The binder covers a mixed surface on bacterial aminodeoxychorismate synthase component 2: a helix bearing aromatic, aliphatic and charged side chains, along with neighbouring loops and strands.

Target sequence: MLLIIDNYDSFTYNLVEYLRVLGEEIEVVRNDAPVSSVEPGRYRGIVLSPGPSGPENSGITLDVIEKASGTPLLGVCLGMQAMVYAFGGRVARAARVMHGKVDRVRHSGDALFRGVPEEFDAVRYHSLAAMENSLPDCLEVTARASDGEIMAVRHRTRRAWGVQFHPESYLTEHGLTILGNFIGGCI

The starting design is a 65-residue, three-helix minibinder: MTEEQRTEQEYYTKHLREMRELIEANKDDPEDAEFYRLEFRHSNKIYKYHMAGDMEAFAKAIKER

Folding the sequences together gives this model.
């Protein structure tokens, strides 16, 4: 079973359905639920959904990141930004605000991208971005867009990954493969 | 209708409405309008098959992308 922290995003149930197709049973908890009701050890992994706010206003998402130190994490869009923020990085206005644009992404061969071409198209839908000059040492950049923006990170010692793009979008190439690679990492 | 089904319907209805609004707002930019039309069509197909309980068609619609 995977837990999804829903940050009140309209795409959350597309993400849920993608994970169900991959064979996972899903529990959804909204970000305004009590953090005491979240028991990370009950789940194979936790997915942090996209959302409309900045990471500092993501409800229990930041607390779940801290509480889930031994549980695999995947942060999507806002969820990645919350991971960056929780580990001490800065998230601020992106150089280019993206409103559902397809962009070319190049990855570095991380396990999250196993079986994914080095370059692929992905949907970007964000106004905030992780600031590279403040990225915590515990996070490694694993993908970038054509404008150099950080599109994916991984934690160097935890099973924690983040993607800025939307793997649940129709126009994102290999979204199911990327999500399947996360599930395969939930040993 | 179960509460879980009602919640899912709310998310899909909101998403589909937002895509229609974005199509109209971008009508003078054919590339952007086409993006939102494709997202709308995909989400609507998933929603339709999921709500009908046609699990084979639902799984196929997801895996074809």

All structures and effects described here come from computational prediction, and none has been measured.

## Variant 1: H42L

Binder His42, in the second helix, hydrogen-bonds to target Tyr18 and rests against Tyr170. With leucine, predicted affinity is lower. The complex cannot be modelled reliably, but losing the ring and its hydrogen bond is a plausible cause.

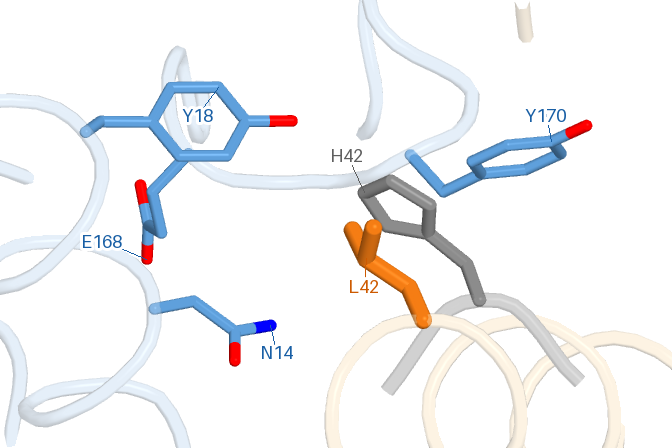
H42L near target Asn14, Tyr18, Glu168 and Tyr170, with the old side chain gray, the new one orange and target residues blue. Only one of the repeated predictions is pictured each time, with dashes for its possible hydrogen bonds; the discussion ignores those that don't recur across predictions.

## Variant 2: I46E

One turn along, binder Ile46 lies against target Glu17. Glutamate here lowers predicted affinity. Its placement is uncertain, though two neighbouring carboxylates would be expected to repel.

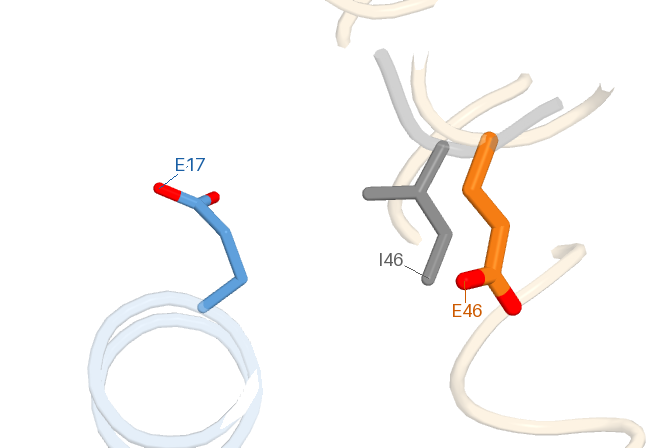
I46E beside target Glu17.

## Variant 3: E18F+S43D

Binder Glu18 and Ser43 hydrogen-bond to target Ser10 and Asn14, respectively. Predicted affinity is lower for the pair, and no dependable structure emerges. Phenylalanine cannot keep the first bond and aspartate brings charge to the second, so either could be responsible.

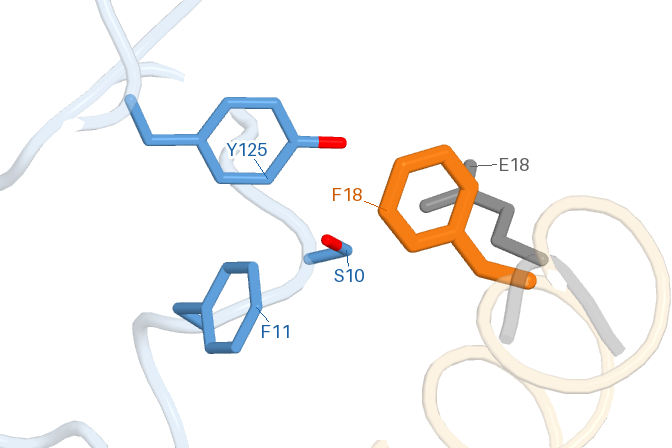
E18F with target Ser10, Phe11 and Tyr125.

## Variant 4: E18D+I62N

Binder Glu18 bonds to target Ser10, while Ile62, in the binder's third helix, nestles among target Tyr18, Val21 and Leu176. This variant has lower predicted affinity and an unresolved binding mode. Polar asparagine probably suits that hydrophobic patch poorly, although the shorter acid may also contribute.

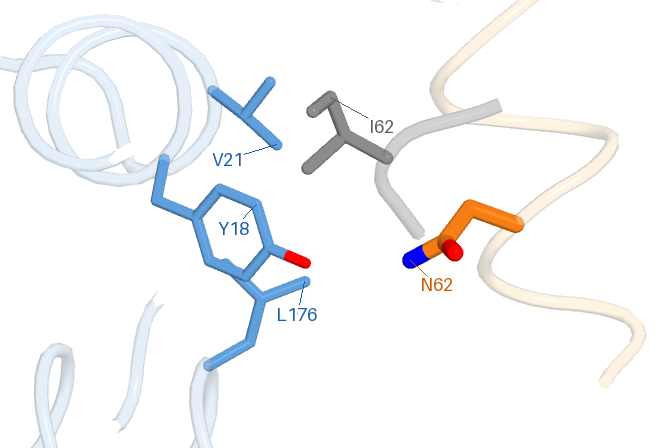
I62N, overlaid on the earlier design's pose, with target Tyr18, Val21 and Leu176.

## Variant 5: E4A+L22F

In the first helix, binder Glu4 forms a salt bridge with target Arg20, and binder Leu22 grazes target Tyr125. Predicted affinity is about the same, so neither replacement is kept. Ala4 has no stable partner, while Phe22 reaches target Ser10 and binder Phe35 gains target Phe11. These changes may cancel, or each may matter little.

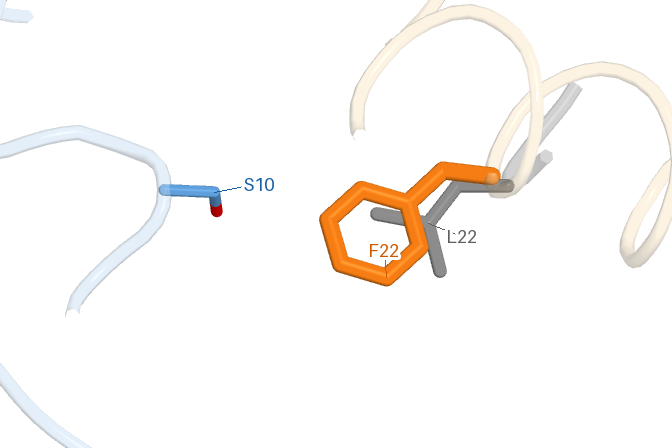
L22F near target Ser10, with the old binder overlaid on the new pose.

## Variant 6: E39P

Binder Glu39 sits against a target loop, hydrogen-bonding to its Ser169 and the backbone of its Tyr170. Proline gives far lower predicted affinity. The new contacts are unknown, but proline cannot make those bonds and probably distorts the second helix as well.

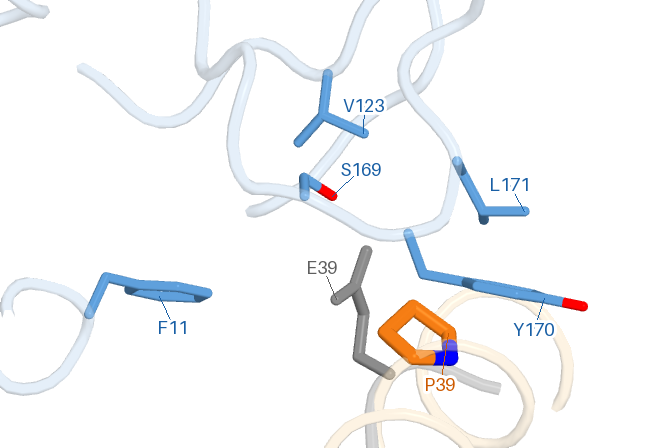
E39P, overlaid on the earlier design's pose, with target Ser169, Tyr170 and Leu171.

## Variant 7: H15Y+I46K

Binder His15 touches target Ser10 and Phe11, and binder Ile46 touches target Glu17. Predicted affinity falls, with no trustworthy geometry to inspect. Lysine could in principle pair with Glu17, but lost isoleucine packing or the bulkier tyrosine may outweigh any attraction.

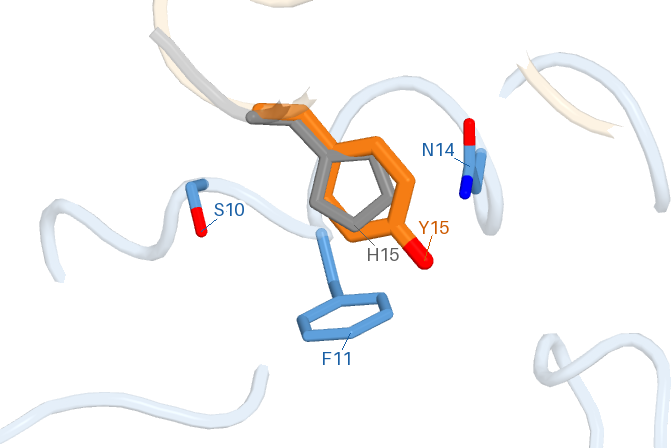
H15Y, overlaid on the earlier design's pose, with target Ser10, Phe11 and Asn14.

## Variant 8: E39D+R65V

Binder Glu39 bonds to target Ser169 and Tyr170, and the binder's terminal Arg65 leans on the same tyrosine. The result is lower predicted affinity and an uncertain arrangement. Aspartate keeps the charge but may be too short to reach the loop, an effect that cannot be separated from losing the arginine.

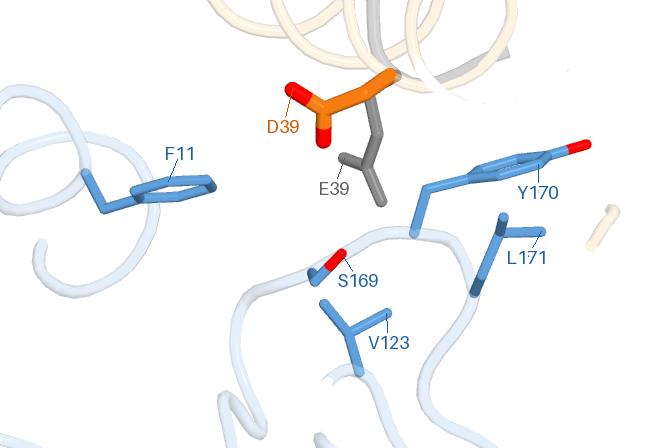
E39D with target Phe11, Ser169 and Tyr170.

## Variant 9: E8H+H15W

Binder Glu8 touches target Tyr13 and pairs with Arg20, but lies near the like-charged Glu17. Binder His15 covers target Ser10 and Phe11. Predicted affinity is essentially unchanged, and the pair is not kept. His8 retains only the Tyr13 contact and Trp15 keeps both partners. Among other shifts, binder Glu10 gains a salt bridge to target Arg30. Relief of repulsion at position 8 may be offset by losing the bridge to Arg20.

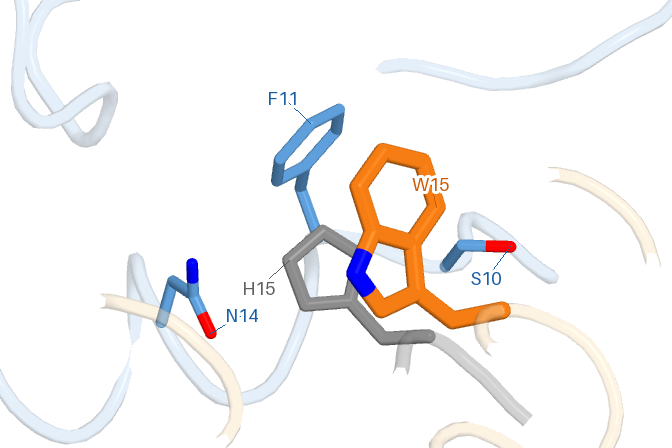
H15W with target Ser10, Phe11 and Asn14.

## Variant 10: Y11W+Y36E

Binder Tyr11 hydrogen-bonds to target Asp6 and Arg30 and contacts Tyr13, whereas binder Tyr36 only brushes target His99. Together the replacements lower predicted affinity, and the binder cannot be placed with confidence. Tryptophan lacks the bonding hydroxyl, but the new acid at position 36 could also be the cause.

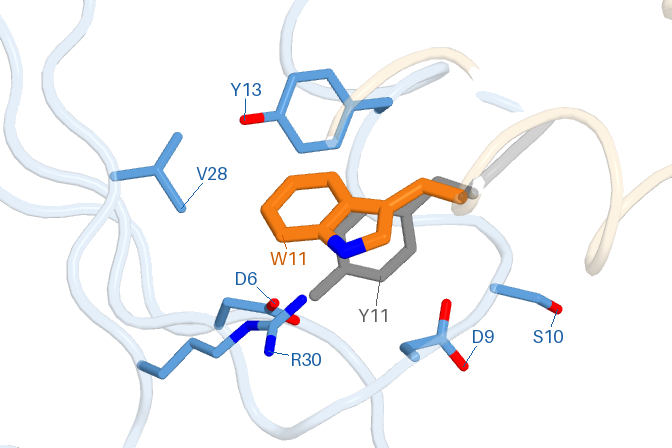
Y11W, overlaid on the earlier design's pose, with target Asp6, Tyr13 and Arg30.

## Variant 11: E4R

This replacement reverses the charge of binder Glu4, a salt-bridge partner of target Arg20. Predicted affinity holds about level, and the starting design remains the best so far. Arg4 now sits near a like charge at no evident cost, suggesting that the bridge contributes little, in agreement with the variant containing E4A.

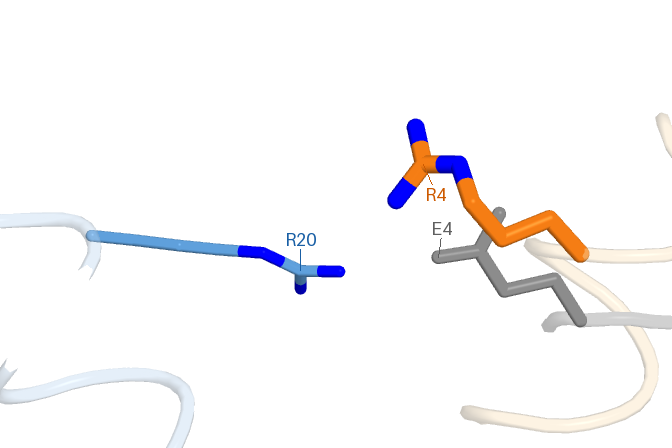
E4R beside target Arg20.

## Variant 12: E8T+H50S

Binder Glu8 lies among target Tyr13, Glu17 and Arg20, and binder His50 scarcely reaches the latter two. Predicted affinity is far higher, making this the best design so far. Thr8 keeps the Tyr13 contact, while Ser50 fits against Glu17 and hydrogen-bonds to it. Binder Tyr12 also gains bonds to the backbone of target Tyr13 and Asn14.

The smaller side chains may let the binder settle closer, with target Glu17 trading an acidic neighbour for a hydroxyl donor. Neither replacement is tested alone, and removing the charge at position 8 brings no gain in E8H+H15W.

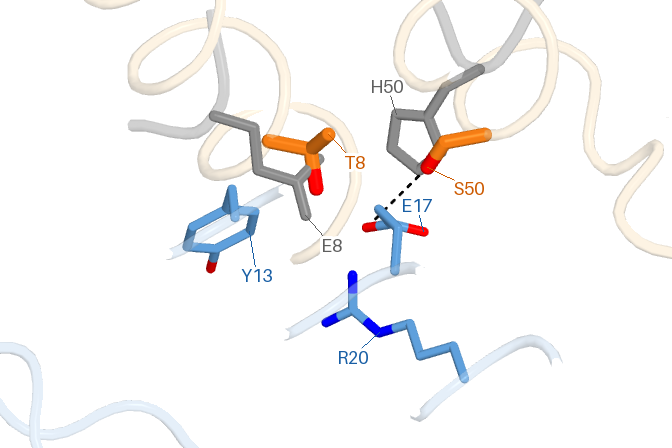
E8T+H50S with target Tyr13, Glu17 and Arg20.

## Variant 13: E4R+D32Q

In the design carrying E8T+H50S, binder Glu4 and Asp32 form salt bridges with target Arg20 and Lys101, respectively. Predicted affinity rises, and both replacements are carried forward. Arg4 lies along Arg20 despite their like charges, and Gln32 hydrogen-bonds to the backbone of target His99. The longer, neutral glutamine is the likelier contributor, since E4R alone changes little, though that comparison uses an earlier design.

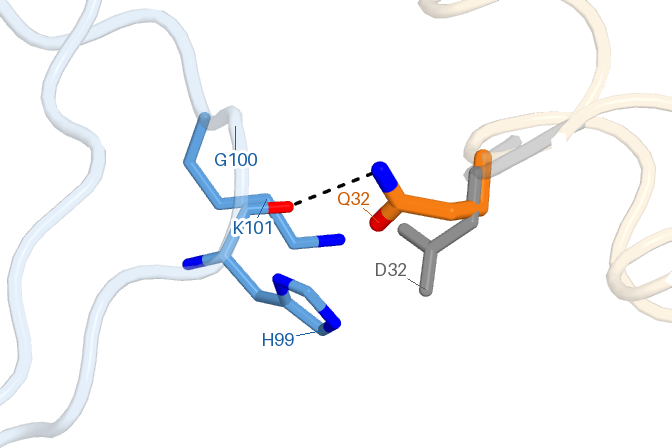
D32Q with target His99, Gly100 and Lys101.

## Variant 14: F58L

Binder Phe58, in the third helix, spans target Glu17, Tyr18 and Val21. Leucine gives higher predicted affinity and is kept. It touches only Val21, while binder Ala59 also gains Val21, binder Glu39 gains target Phe11, and binder Ile46 loses target Asn14. A smaller hydrophobic side chain may allow the helices to seat better.

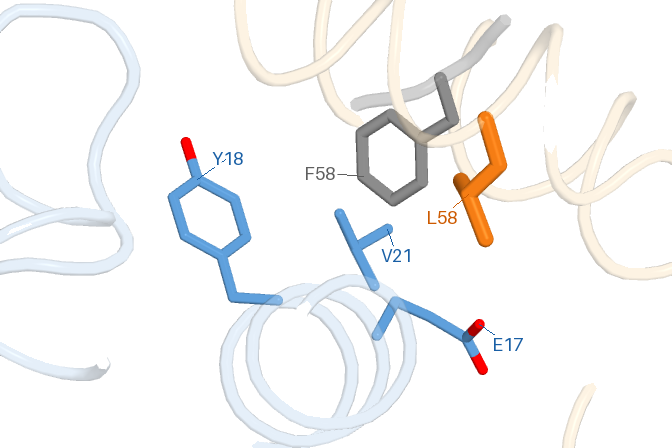
F58L with target Glu17, Tyr18 and Val21.

## Variant 15: Y36H+E39F

In the best design so far, binder Tyr36 contacts and hydrogen-bonds to target Tyr125, and binder Glu39 engages target Phe11, Ser169 and Tyr170. Predicted affinity is lower, so the pair is dropped. His36 preserves the bond to Tyr125, but Phe39 finds no lasting contact, and binder His42 and Arg65 lose bonds to target Tyr18 and Thr172. Loss of the glutamate is the likelier cause, consistent with the other variants at position 39.

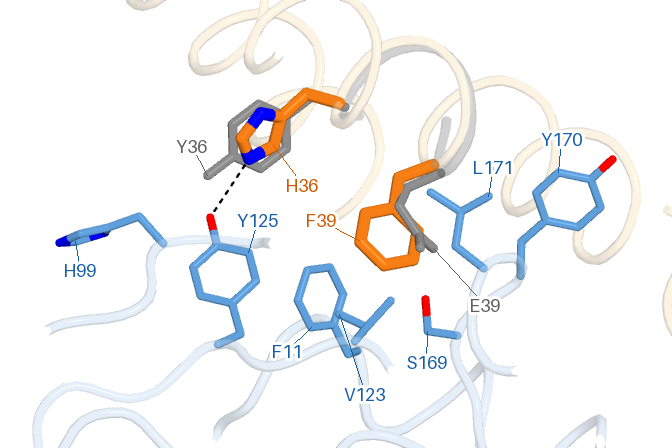
Y36H+E39F with target Phe11, Tyr125, Ser169 and Tyr170.

## Variant 16: Y11E+F35T

Binder Tyr11 bonds to target Asp6 and Arg30, and binder Phe35 covers target Gly100, Val123 and Leu171. There is little change in predicted affinity, and neither replacement is retained. Glu11 still touches target Tyr13 and forms a salt bridge with Arg30, but approaches the acidic Asp6. Thr35 keeps only Leu171. The bridge and new hydrogen bonds elsewhere, including binder Glu39 to target Tyr125, may compensate for the lost packing.

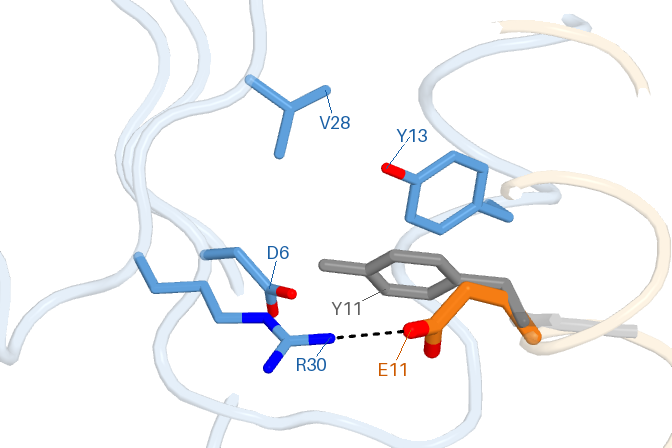
Y11E with target Asp6, Tyr13, Val28 and Arg30.

## What the predictions favor

The best design overall is variant 14, which carries E4R+E8T+D32Q+H50S+F58L and has far higher predicted affinity than the start, with a confidently modelled interface.

Final sequence: MTERQRTTQEYYTKHLREMRELIEANKDDPEQAEFYRLEFRHSNKIYKYSMAGDMEALAKAIKER

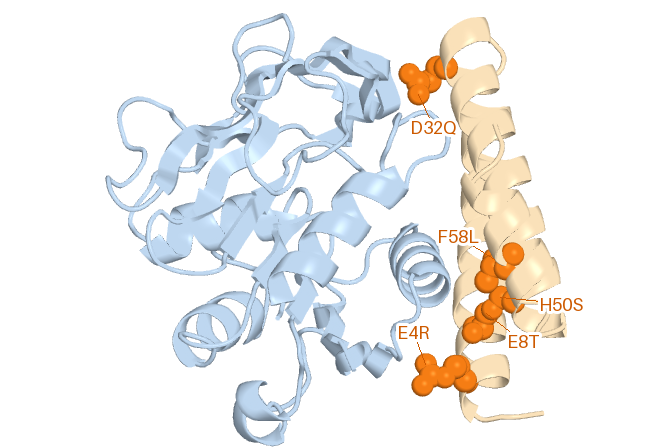
The final complex, with the target pale blue, the binder pale orange and side chains that differ from the start as orange spheres.

The predictions favor a polar centre on the binder's second helix: Glu39 bonding to target Ser169 and the Tyr170 backbone, and binder His42 bonding to target Tyr18. Around target Glu17, they favor hydrophobic Ile46 and the small hydroxyl pair Thr8 and Ser50 on the binder. The target patch of Tyr18, Val21 and Leu176 suits the binder's aliphatic Leu58 and Ile62, while binder Gln32 appears to suit the target's His99 loop.

Binder position 4 tolerates either charge, and positions 11, 15, 22 and 35 accept some replacements in the combinations tried. The predictions argue against replacing Glu39, especially with proline, against leucine at 42 and against an acid at 46. With less certainty, because the evidence comes from pairs, they also disfavor lysine at 46, aspartate at 43, a polar side chain at 62 and changes to binder Glu18.